# Fitting an antibody Fv to a charged helical face of DnaJ

This site on the chaperone protein DnaJ posed a mixed chemical problem: lysine, arginine and acidic side chains lay among aromatic rings on helices and a loop. A binder had to cover the rings while compensating the charges it took out of water.

Target: MSDHYTTLGLNSSATLADVKKAFRQQASLWHPDKNAAPEAAARFRALQQAYEVLTDNDQRQAYDENRRRNLLDDPQATASEIWQHYFERVLDPSSRSAT

Starting Fv: VH: QVQLVESGGGLVKPGGSLRLSCVSSGFDTKFFDMSWVRQAPGGGLEWVANIDDDGSDKYYVDSVKGRFTSSRDNTKNSLFLQLNSLRAEDTGIYYCTRILGSIDNWGQGTLVTVSS VL: DVVLTQSPLSLPVILGQPASISCRSSQSLVDDDGDNLLNWFQQRPGQSPRRLIYKASKRDSGVPERFSGSGSGTDFTLEISRVEAEDVGIYYCMQDLQLPWTFGQGTKVEIK

The two are predicted to dock like this:
């Protein structure tokens, strides 16, 4: 199952403006009115679902809380996420230039 | 099938007001930025306004700022343009448009005539 | 404001012959991704505009292959390879790189 942030090409720190911008870009690429690929309708529906949740304050809060609980209920996955974020933020040369 | 249907145009004297409506079908407006474009009697096209998908950001061409206000009600798939302090140069056909990357769909237009 | 200048403003054509319309921009229309944000619309008599071309050269869904767009930076061209009777109307270029979005003056295409 795809995560709503991954569906939009975002991380969980994305702002509302980031979500809107990502949706506009992805919708332009995948809308079935403009894209004849057989998977376009399904990808566009996934984009719509992600957008609905992440642009509604209450729905996003509930989604993020449930997502956080899933990480806490899986200590191995939680540890991997923490190490991956640390590596990306601190040790990746492109990440250091961004901070 | 995507449709946009404008209404509310008419004949009005300078200084008057009109409220234009646009009812959409065939798509859910809450996923789209929308725009208004007008066409002068000589055929020229002028972008008038943009309004983002939830209505929080609005942009206007300078000639209408302070006089025109766009709004939307996504529960009714509706877009509105309030035209105040109308001038002769506002005369034209007003089109409601959908934005998908760029303007992709236009309504049939509604005629606004501002004349003494 | 970005000014778009179309030429010719009137284009009489013969059925089955090619036609070409120019659009010149007062500023480059290249965005940060390298795309040229220039669109072409067709307005048939008594109808509202219809998008033909976006990003200078990309044909919109359902647009016949006889329509093609080309150009970059400030100079753009719409070509009709073999004009058909249904191609009569007014053609507009439009830039959406920056607000205010602006249109060319239009080119009226009519059969001789």
């Amino acid at each position: 199952m795809s995560d709503h942030y991954t569906t939009l090409g975002l991380n969980s720190s994305a702002t509302l403006a980031d979500v809107k911008k990502a949706f506009r870009q992805q919708a332009s690429l995948w809308h079935p009115d403009k894209n004849a690929a057989p998977e376009a309708a399904a990808r566009f529906r996934a984009l719509q679902q992600a957008y609905e949740v992440l642009t509604d304050n209450d729905q996003r809060q509930a989604y993020d809380e449930n997502r956080r609980r899933n990480l806490l209920d899986d200590p191995q996955a939680t540890a991997s996420e923490i190490w991956q974020h640390y590596f990306e933020r601190v040790l990746d040369p492109s990440s250091r230039s961004a901070t | 099938q995507v449709q946009l249907v404008e209404s509310g145009g008419g004949l009005v004297k300078p200084g008057g007001s009109l409220r234009l409506s646009c009812v959409s079908s065939g798509f859910d407006t809450k996923f789209f930025d929308m725009s208004w474009v007008r066409q002068a009697p000589g055929g020229g096209l002028e972008w008038v306004a943009n309004i983002d998908d939830d209505g929080s950001d609005k942009y206007y061409v300078d000639s209408v700022k302070g006089r025109f206000t766009s709004s939307r009600d996504n529960t009714k798939n509706s877009l509105f343009l309030q035209l105040n302090s109308l001038r002769a140069e506002d005369t034209g056909i007003y089109y409601c448009t959908r934005i998908l990357g760029s303007i992709d769909n236009w309504g049939q237009g509604t005629l606004v005539t501002v004349s003494s | 404001d970005v000014v778009l200048t179309q030429s010719p403003l009137s284009l009489p054509v013969i059925l089955g012959q090619p036609a070409s319309i120019s659009c010149r921009s007062s500023q480059s229309l290249v965005d940060d991704d390298g795309d040229n944000l220039l669109n072409w619309f067709q307005q048939r008599p008594g109808q509202s505009p219809r998008r033909l071309i976006y990003k200078a050269s990309k044909r919109d869904s359902g647009v016949p292959e006889r329509f093609s767009g080309s150009g970059s930076g400030t100079d753009f061209t719409l070509e009709i390879s073999r004009v058909e009777a249904e191609d009569v109307g007014i053609y507009y270029c439009m830039q959406d790189l920056q607000l205010p979005w602006t249109f060319g003056q239009g080119t009226k295409v009519e059969i001789k």

All structures and outcomes here were computational predictions, not measurements. H: and L: mark the binder's heavy and light chains, numbered sequentially; unprefixed residues belong to the target. Each candidate was made from, and compared with, the best design so far, the incumbent.

## H:Phe32 to Tyr

H:Phe32, in CDR-H1, rested against His31 in the target's loop. The change to Tyr seemed to help predicted binding, and this candidate became the incumbent. The ring kept its contact and gained a hydrogen bond to His31, the likely source of the benefit.

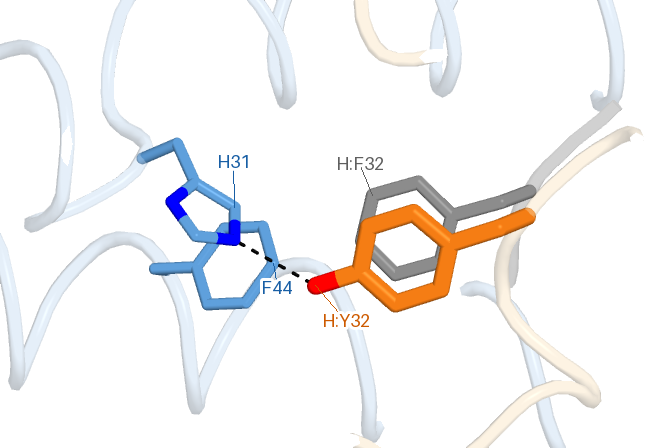
H:Phe32 to Tyr near His31 and Phe44, with the old side chain gray, the new one orange and target residues blue. In every panel, a dashed line is a polar contact in that particular model; some don't hold up in repeat predictions, and the text doesn't count them.

## H:Phe31 to Trp, H:Asp52 to Arg, H:Asp104 to Glu and L:Asp33 to Ala

H:Phe31 lay against Phe23, Gln48, Tyr51 and Glu52. H:Asp52 and H:Asp104 formed salt bridges with Lys20 and Lys34, respectively, while L:Asp33 grazed Gln25. Taken together, the edits appeared to disfavor predicted binding strongly and were dropped. The complex could not be modelled reliably. Arginine facing Lys20 and an oversized tryptophan were plausible culprits, but neither was isolated.

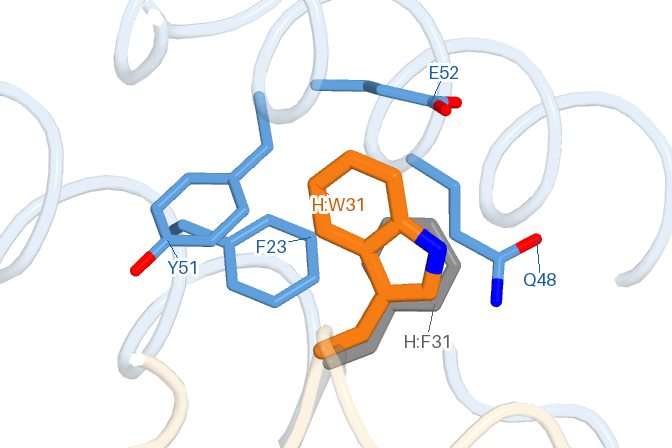
H:Phe31 to Trp, laid onto the incumbent's pose, with Phe23, Gln48, Tyr51 and Glu52.

## H:Gly101 to Asp

H:Gly101, in CDR-H3, only brushed Ser28. With Asp there, the predicted result was a loss of binding, so the incumbent stayed. Yet the aspartate hydrogen-bonded to Ser28 and formed a salt bridge with Lys34. Those contacts did not explain the loss, though stripping water from a carboxylate can cost more than its new bonds repay.

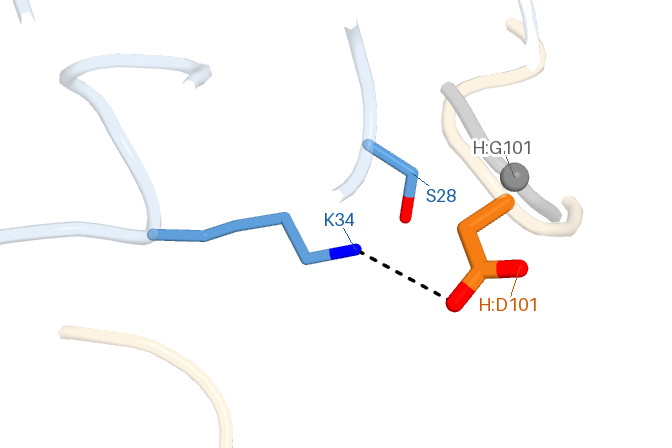
H:Gly101 to Asp beside Ser28 and Lys34.

## H:Asp53 to Thr and H:Gly101 to Asp

H:Asp53, in CDR-H2, leaned on Tyr51 and hydrogen-bonded to it; H:Gly101 again had only its faint contact with Ser28. Owing to this pair, the modelled complex strengthened, and both edits were carried forward.

Threonine preserved the Tyr51 interactions, and H:Asp101 engaged Ser28 and Lys34. L:Tyr54 reached Lys34, while L:Asp60 lost its bridge there and H:Leu100 left Ser28. Since H:Asp101 alone had hurt, the threonine evidently made the difference, perhaps because a neutral group sat more comfortably against the ring.

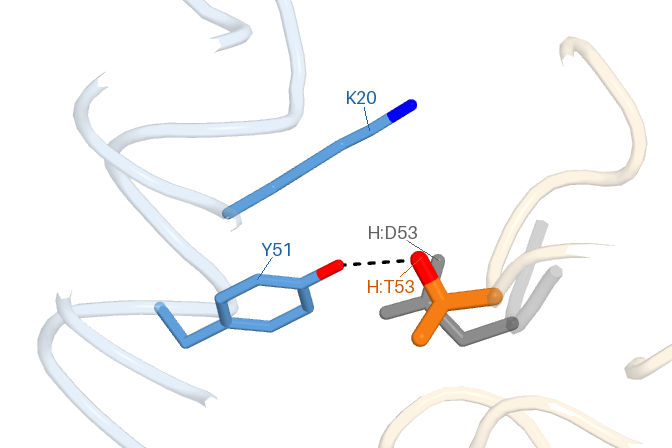
H:Asp53 to Thr beside Lys20 and Tyr51.

## L:Leu37 to Ala and L:Leu97 to Val

Neither leucine, in CDR-L1 and CDR-L3 respectively, touched the target consistently. With both shortened, the incumbent was roughly matched as a predicted binder and kept its place. L:Ser61 picked up a hydrogen bond to the backbone of Asp33, but the new side chains stayed clear of the target, probably explaining the indifference.

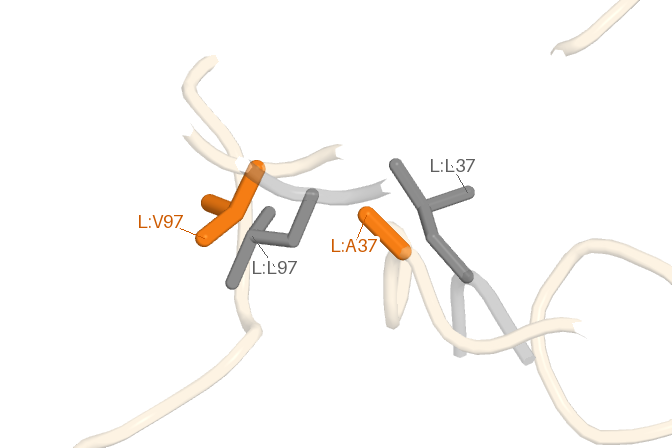
L:Leu37 to Ala and L:Leu97 to Val, with no target residue near enough to draw.

## L:Leu99 to Phe

L:Leu99, in CDR-L3, also lacked a lasting target contact. The change to Phe seemed to do little to predicted binding and was not kept. The ring found no steady partner on the target either.

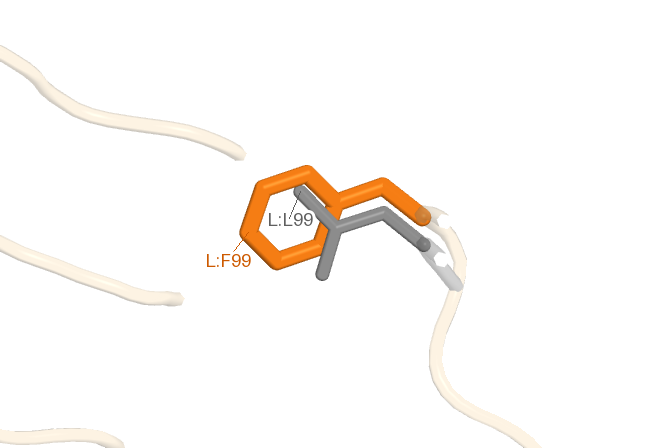
L:Leu99 to Phe, with no target residue within drawing range.

## H:Asp54 to Lys

H:Asp54, in CDR-H2, formed a salt bridge with Lys20. Taken on its own, the edit appeared to disfavor modelled binding and was rejected. The lysine settled against Thr55, H:Ser56 lost its hydrogen bond to Lys20, and H:Lys30 no longer lay against Glu52. New contacts from H:Leu100 to Ser28 and L:Asp33 to Gln25 apparently could not offset reversing a charge beside Lys20.

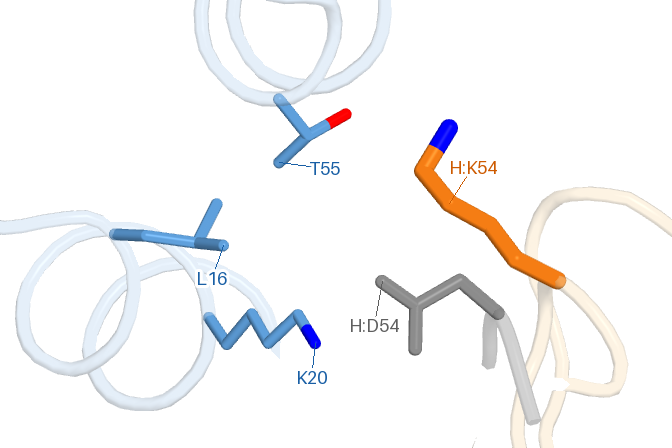
H:Asp54 to Lys among Leu16, Lys20 and Thr55.

## H:Phe31 to Leu and H:Asp101 to Gly

H:Phe31 covered the patch around Phe23 and Tyr51, while H:Asp101 bonded to Ser28 and Lys34. With both replaced, the expected result was a large loss of binding, and the incumbent stood.

Leucine touched Phe23, Phe44 and Gln48 but missed Tyr51 and Glu52, and H:Lys30 lost its packing against Glu52. Glycine gave up the aspartate's bonds, though H:Leu100 regained Ser28. Earlier designs had tolerated glycine, so the lost ring was the likelier cause, although it was not tested alone.

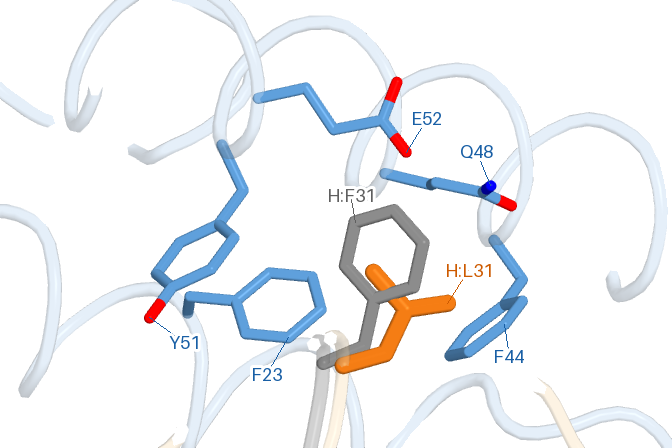
H:Phe31 to Leu with Phe23, Phe44, Gln48, Tyr51 and Glu52.

## L:Asp96 to Asn and L:Leu99 to Tyr

Neither CDR-L3 residue had a steady target contact. Owing to the two edits, the modelled complex weakened sharply, and they were discarded.

The replacements did not engage the target either, but CDR-H3 contacts changed. H:Arg98 lost its salt bridge with Asp33, and H:Leu100 ceded His31 to H:Ile103 and Lys34 to H:Ser102. That suggested an indirect effect, since CDR-L3 commonly supports CDR-H3.

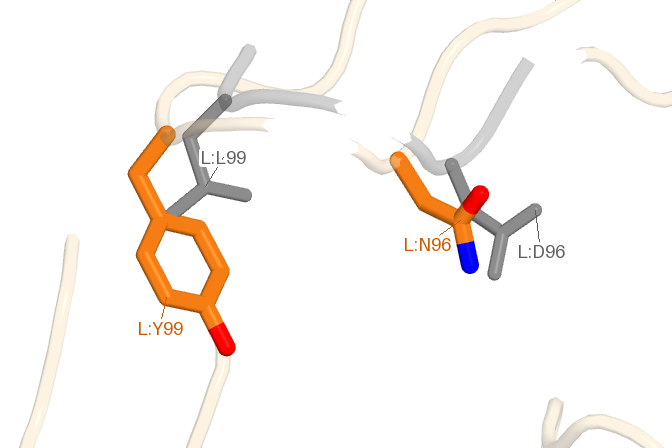
L:Asp96 to Asn and L:Leu99 to Tyr, with no target residue close enough to show.

## H:Leu100 to Phe

H:Leu100, in CDR-H3, nestled against His31 and Lys34. Against the Phe candidate, the incumbent remained the better predicted binder. The ring added Ala27 and Ser28 to those contacts, but H:Tyr32 lost its packing against His31 and H:Arg98 its bridge to Asp33. The extra bulk probably displaced its neighbors.

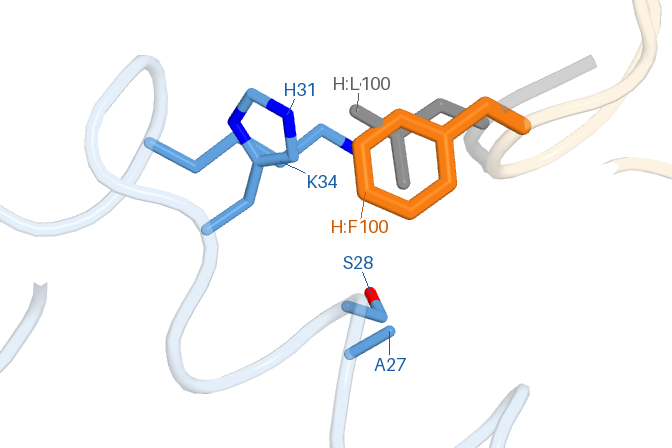
H:Leu100 to Phe with Ala27, Ser28, His31 and Lys34.

## H:Asp52 to Val

H:Asp52, in CDR-H2, paired with Lys20. The change to Val seemed to hurt predicted binding badly and was dropped. Valine scarcely reached the lysine and could not compensate its charge, suggesting that this salt bridge was an anchor.

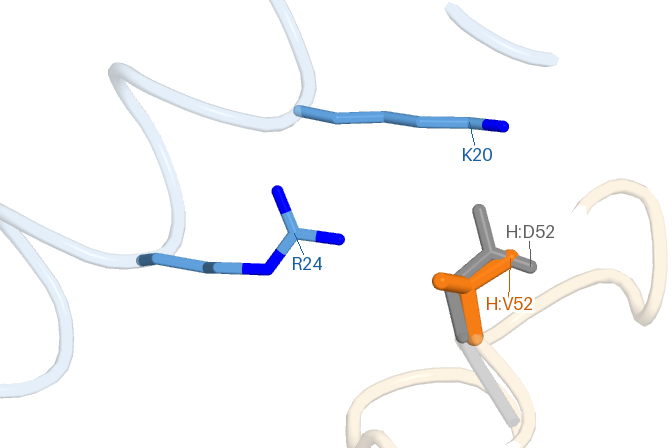
H:Asp52 to Val near Lys20 and Arg24.

## H:Asp101 to Ser, L:Val30 to Leu, L:Asp96 to Asn and L:Leu99 to Phe

H:Asp101 bonded to Ser28 and Lys34; the light-chain residues had no regular target contacts. Taken together, the edits appeared to favor predicted binding, and all entered the incumbent.

Serine kept the Ser28 hydrogen bond, H:Asp104 took over the Lys34 bridge, and H:Leu100 returned to Ser28. H:Arg98 lost Asp33 and sat near the like-charged Lys34, which L:Tyr54 left. The edited light-chain positions still made no steady contact. A neutral partner for Ser28 may have helped, but no edit could be credited individually. L:Asn96 was clearly tolerable here, pointing suspicion for the earlier CDR-L3 loss toward L:Tyr99 or that combination.

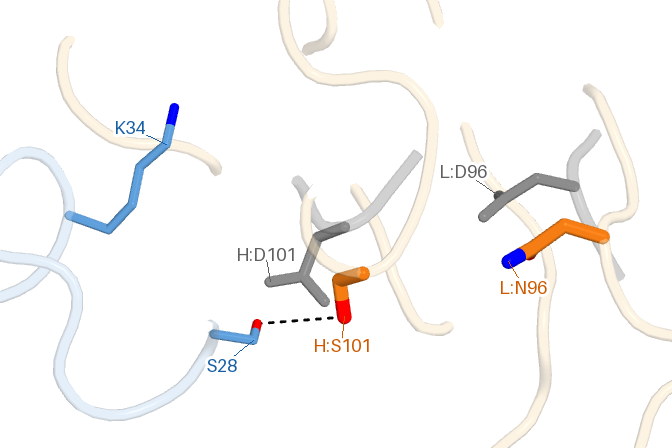
H:Asp101 to Ser and L:Asp96 to Asn, shown with Ser28 and Lys34.

## H:Ser56 to Asp and H:Ser101 to Ala

H:Ser56, in CDR-H2, hydrogen-bonded to Lys20, and H:Ser101 to Ser28. With both replaced, the predicted result was a severe loss of binding, so the serines stayed.

Aspartate bridged to Lys20, but alanine could not bond to Ser28, and the pose shifted. H:Leu100 lost Ser28 and His31, while H:Ser102 met Lys34 and H:Ile103 met His31. Either crowded acids or the missing hydroxyl could have been responsible.

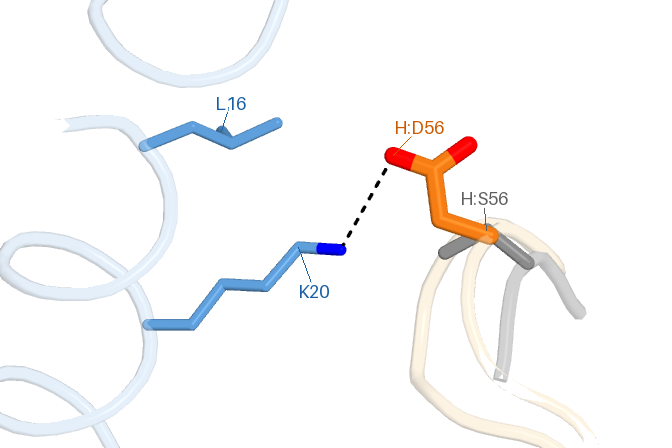
H:Ser56 to Asp near Leu16 and Lys20.

## H:Thr53 to Val and H:Arg98 to Phe

H:Thr53 lay against Tyr51 and hydrogen-bonded to it, while H:Arg98 sat near Lys34's like charge. Owing to these edits, the modelled complex weakened greatly, and neither was retained. No dependable pose emerged. Valine removed a bonding hydroxyl, and phenylalanine put a ring into charged surroundings, but their effects could not be separated.

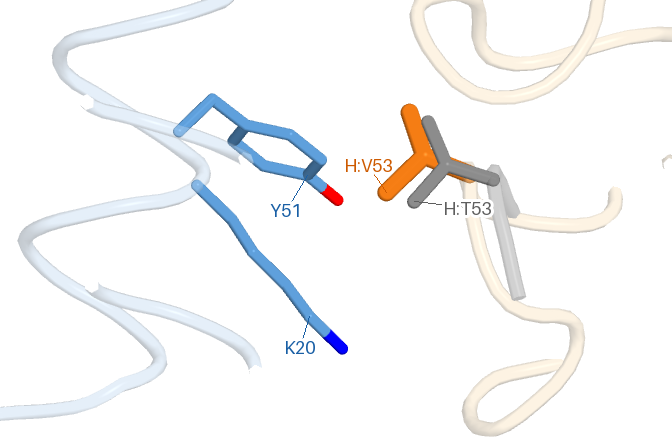
H:Thr53 to Val beside Lys20 and Tyr51.

## H:Asp33 to Asn

H:Asp33, in CDR-H1, formed a salt bridge with Arg24. Against the Asn candidate, the incumbent was by far the better predicted binder and stayed. The candidate could not be placed on the target with confidence. Asparagine nearly matches aspartate in shape, so the charge was probably what mattered.

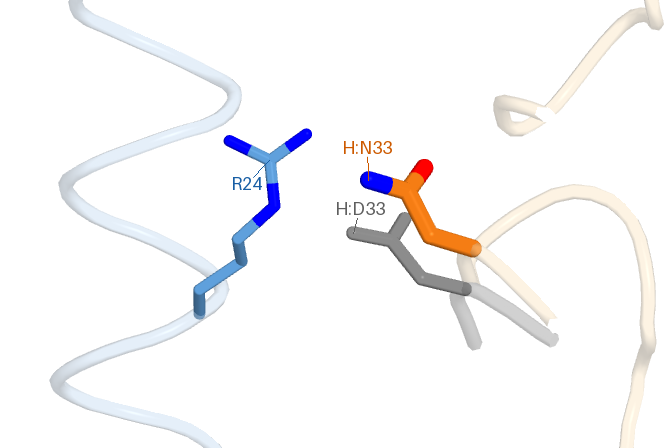
H:Asp33 to Asn, laid onto the incumbent's pose, with Arg24.

## The overall best design

The twelfth candidate finished best, with a confidently modelled interface and far better predicted binding than the start. It carried H:Tyr32, H:Thr53, H:Ser101, L:Leu30, L:Asn96 and L:Phe99.

Final Fv: VH: QVQLVESGGGLVKPGGSLRLSCVSSGFDTKFYDMSWVRQAPGGGLEWVANIDTDGSDKYYVDSVKGRFTSSRDNTKNSLFLQLNSLRAEDTGIYYCTRILSSIDNWGQGTLVTVSS VL: DVVLTQSPLSLPVILGQPASISCRSSQSLLDDDGDNLLNWFQQRPGQSPRRLIYKASKRDSGVPERFSGSGSGTDFTLEISRVEAEDVGIYYCMQNLQFPWTFGQGTKVEIK

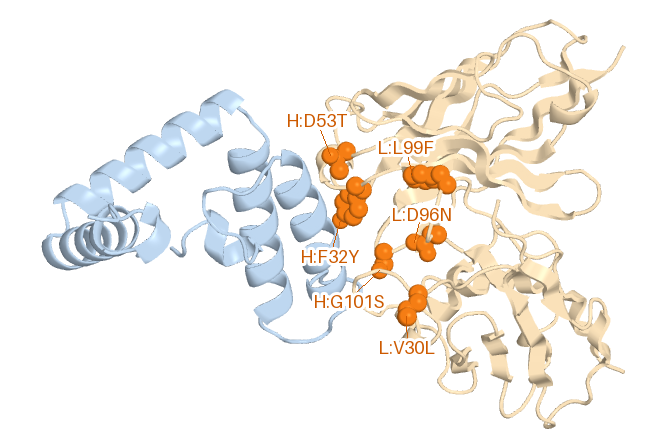
The final complex, with the target pale blue, the binder pale orange and side chains differing from the start as orange spheres.

## What the predictions favored

The predictions favored acids facing the target's basic helix: H:Asp33 for Arg24, and H:Asp52 and H:Asp54 for Lys20. Beside them, they favored H:Phe31 across the Phe23 and Tyr51 patch, H:Tyr32 bonding to His31, and the moderately sized H:Leu100 against His31 and Lys34. The best design met Tyr51, Lys20 and Ser28 with small hydroxyl side chains at H:53, H:56 and H:101, though the serines' individual value remained uncertain.

The edits to avoid were those that neutralized or reversed the key acids or enlarged H:Leu100. An added salt bridge did not guarantee better predicted binding, and CDR-L3 edits warranted caution even without touching the target.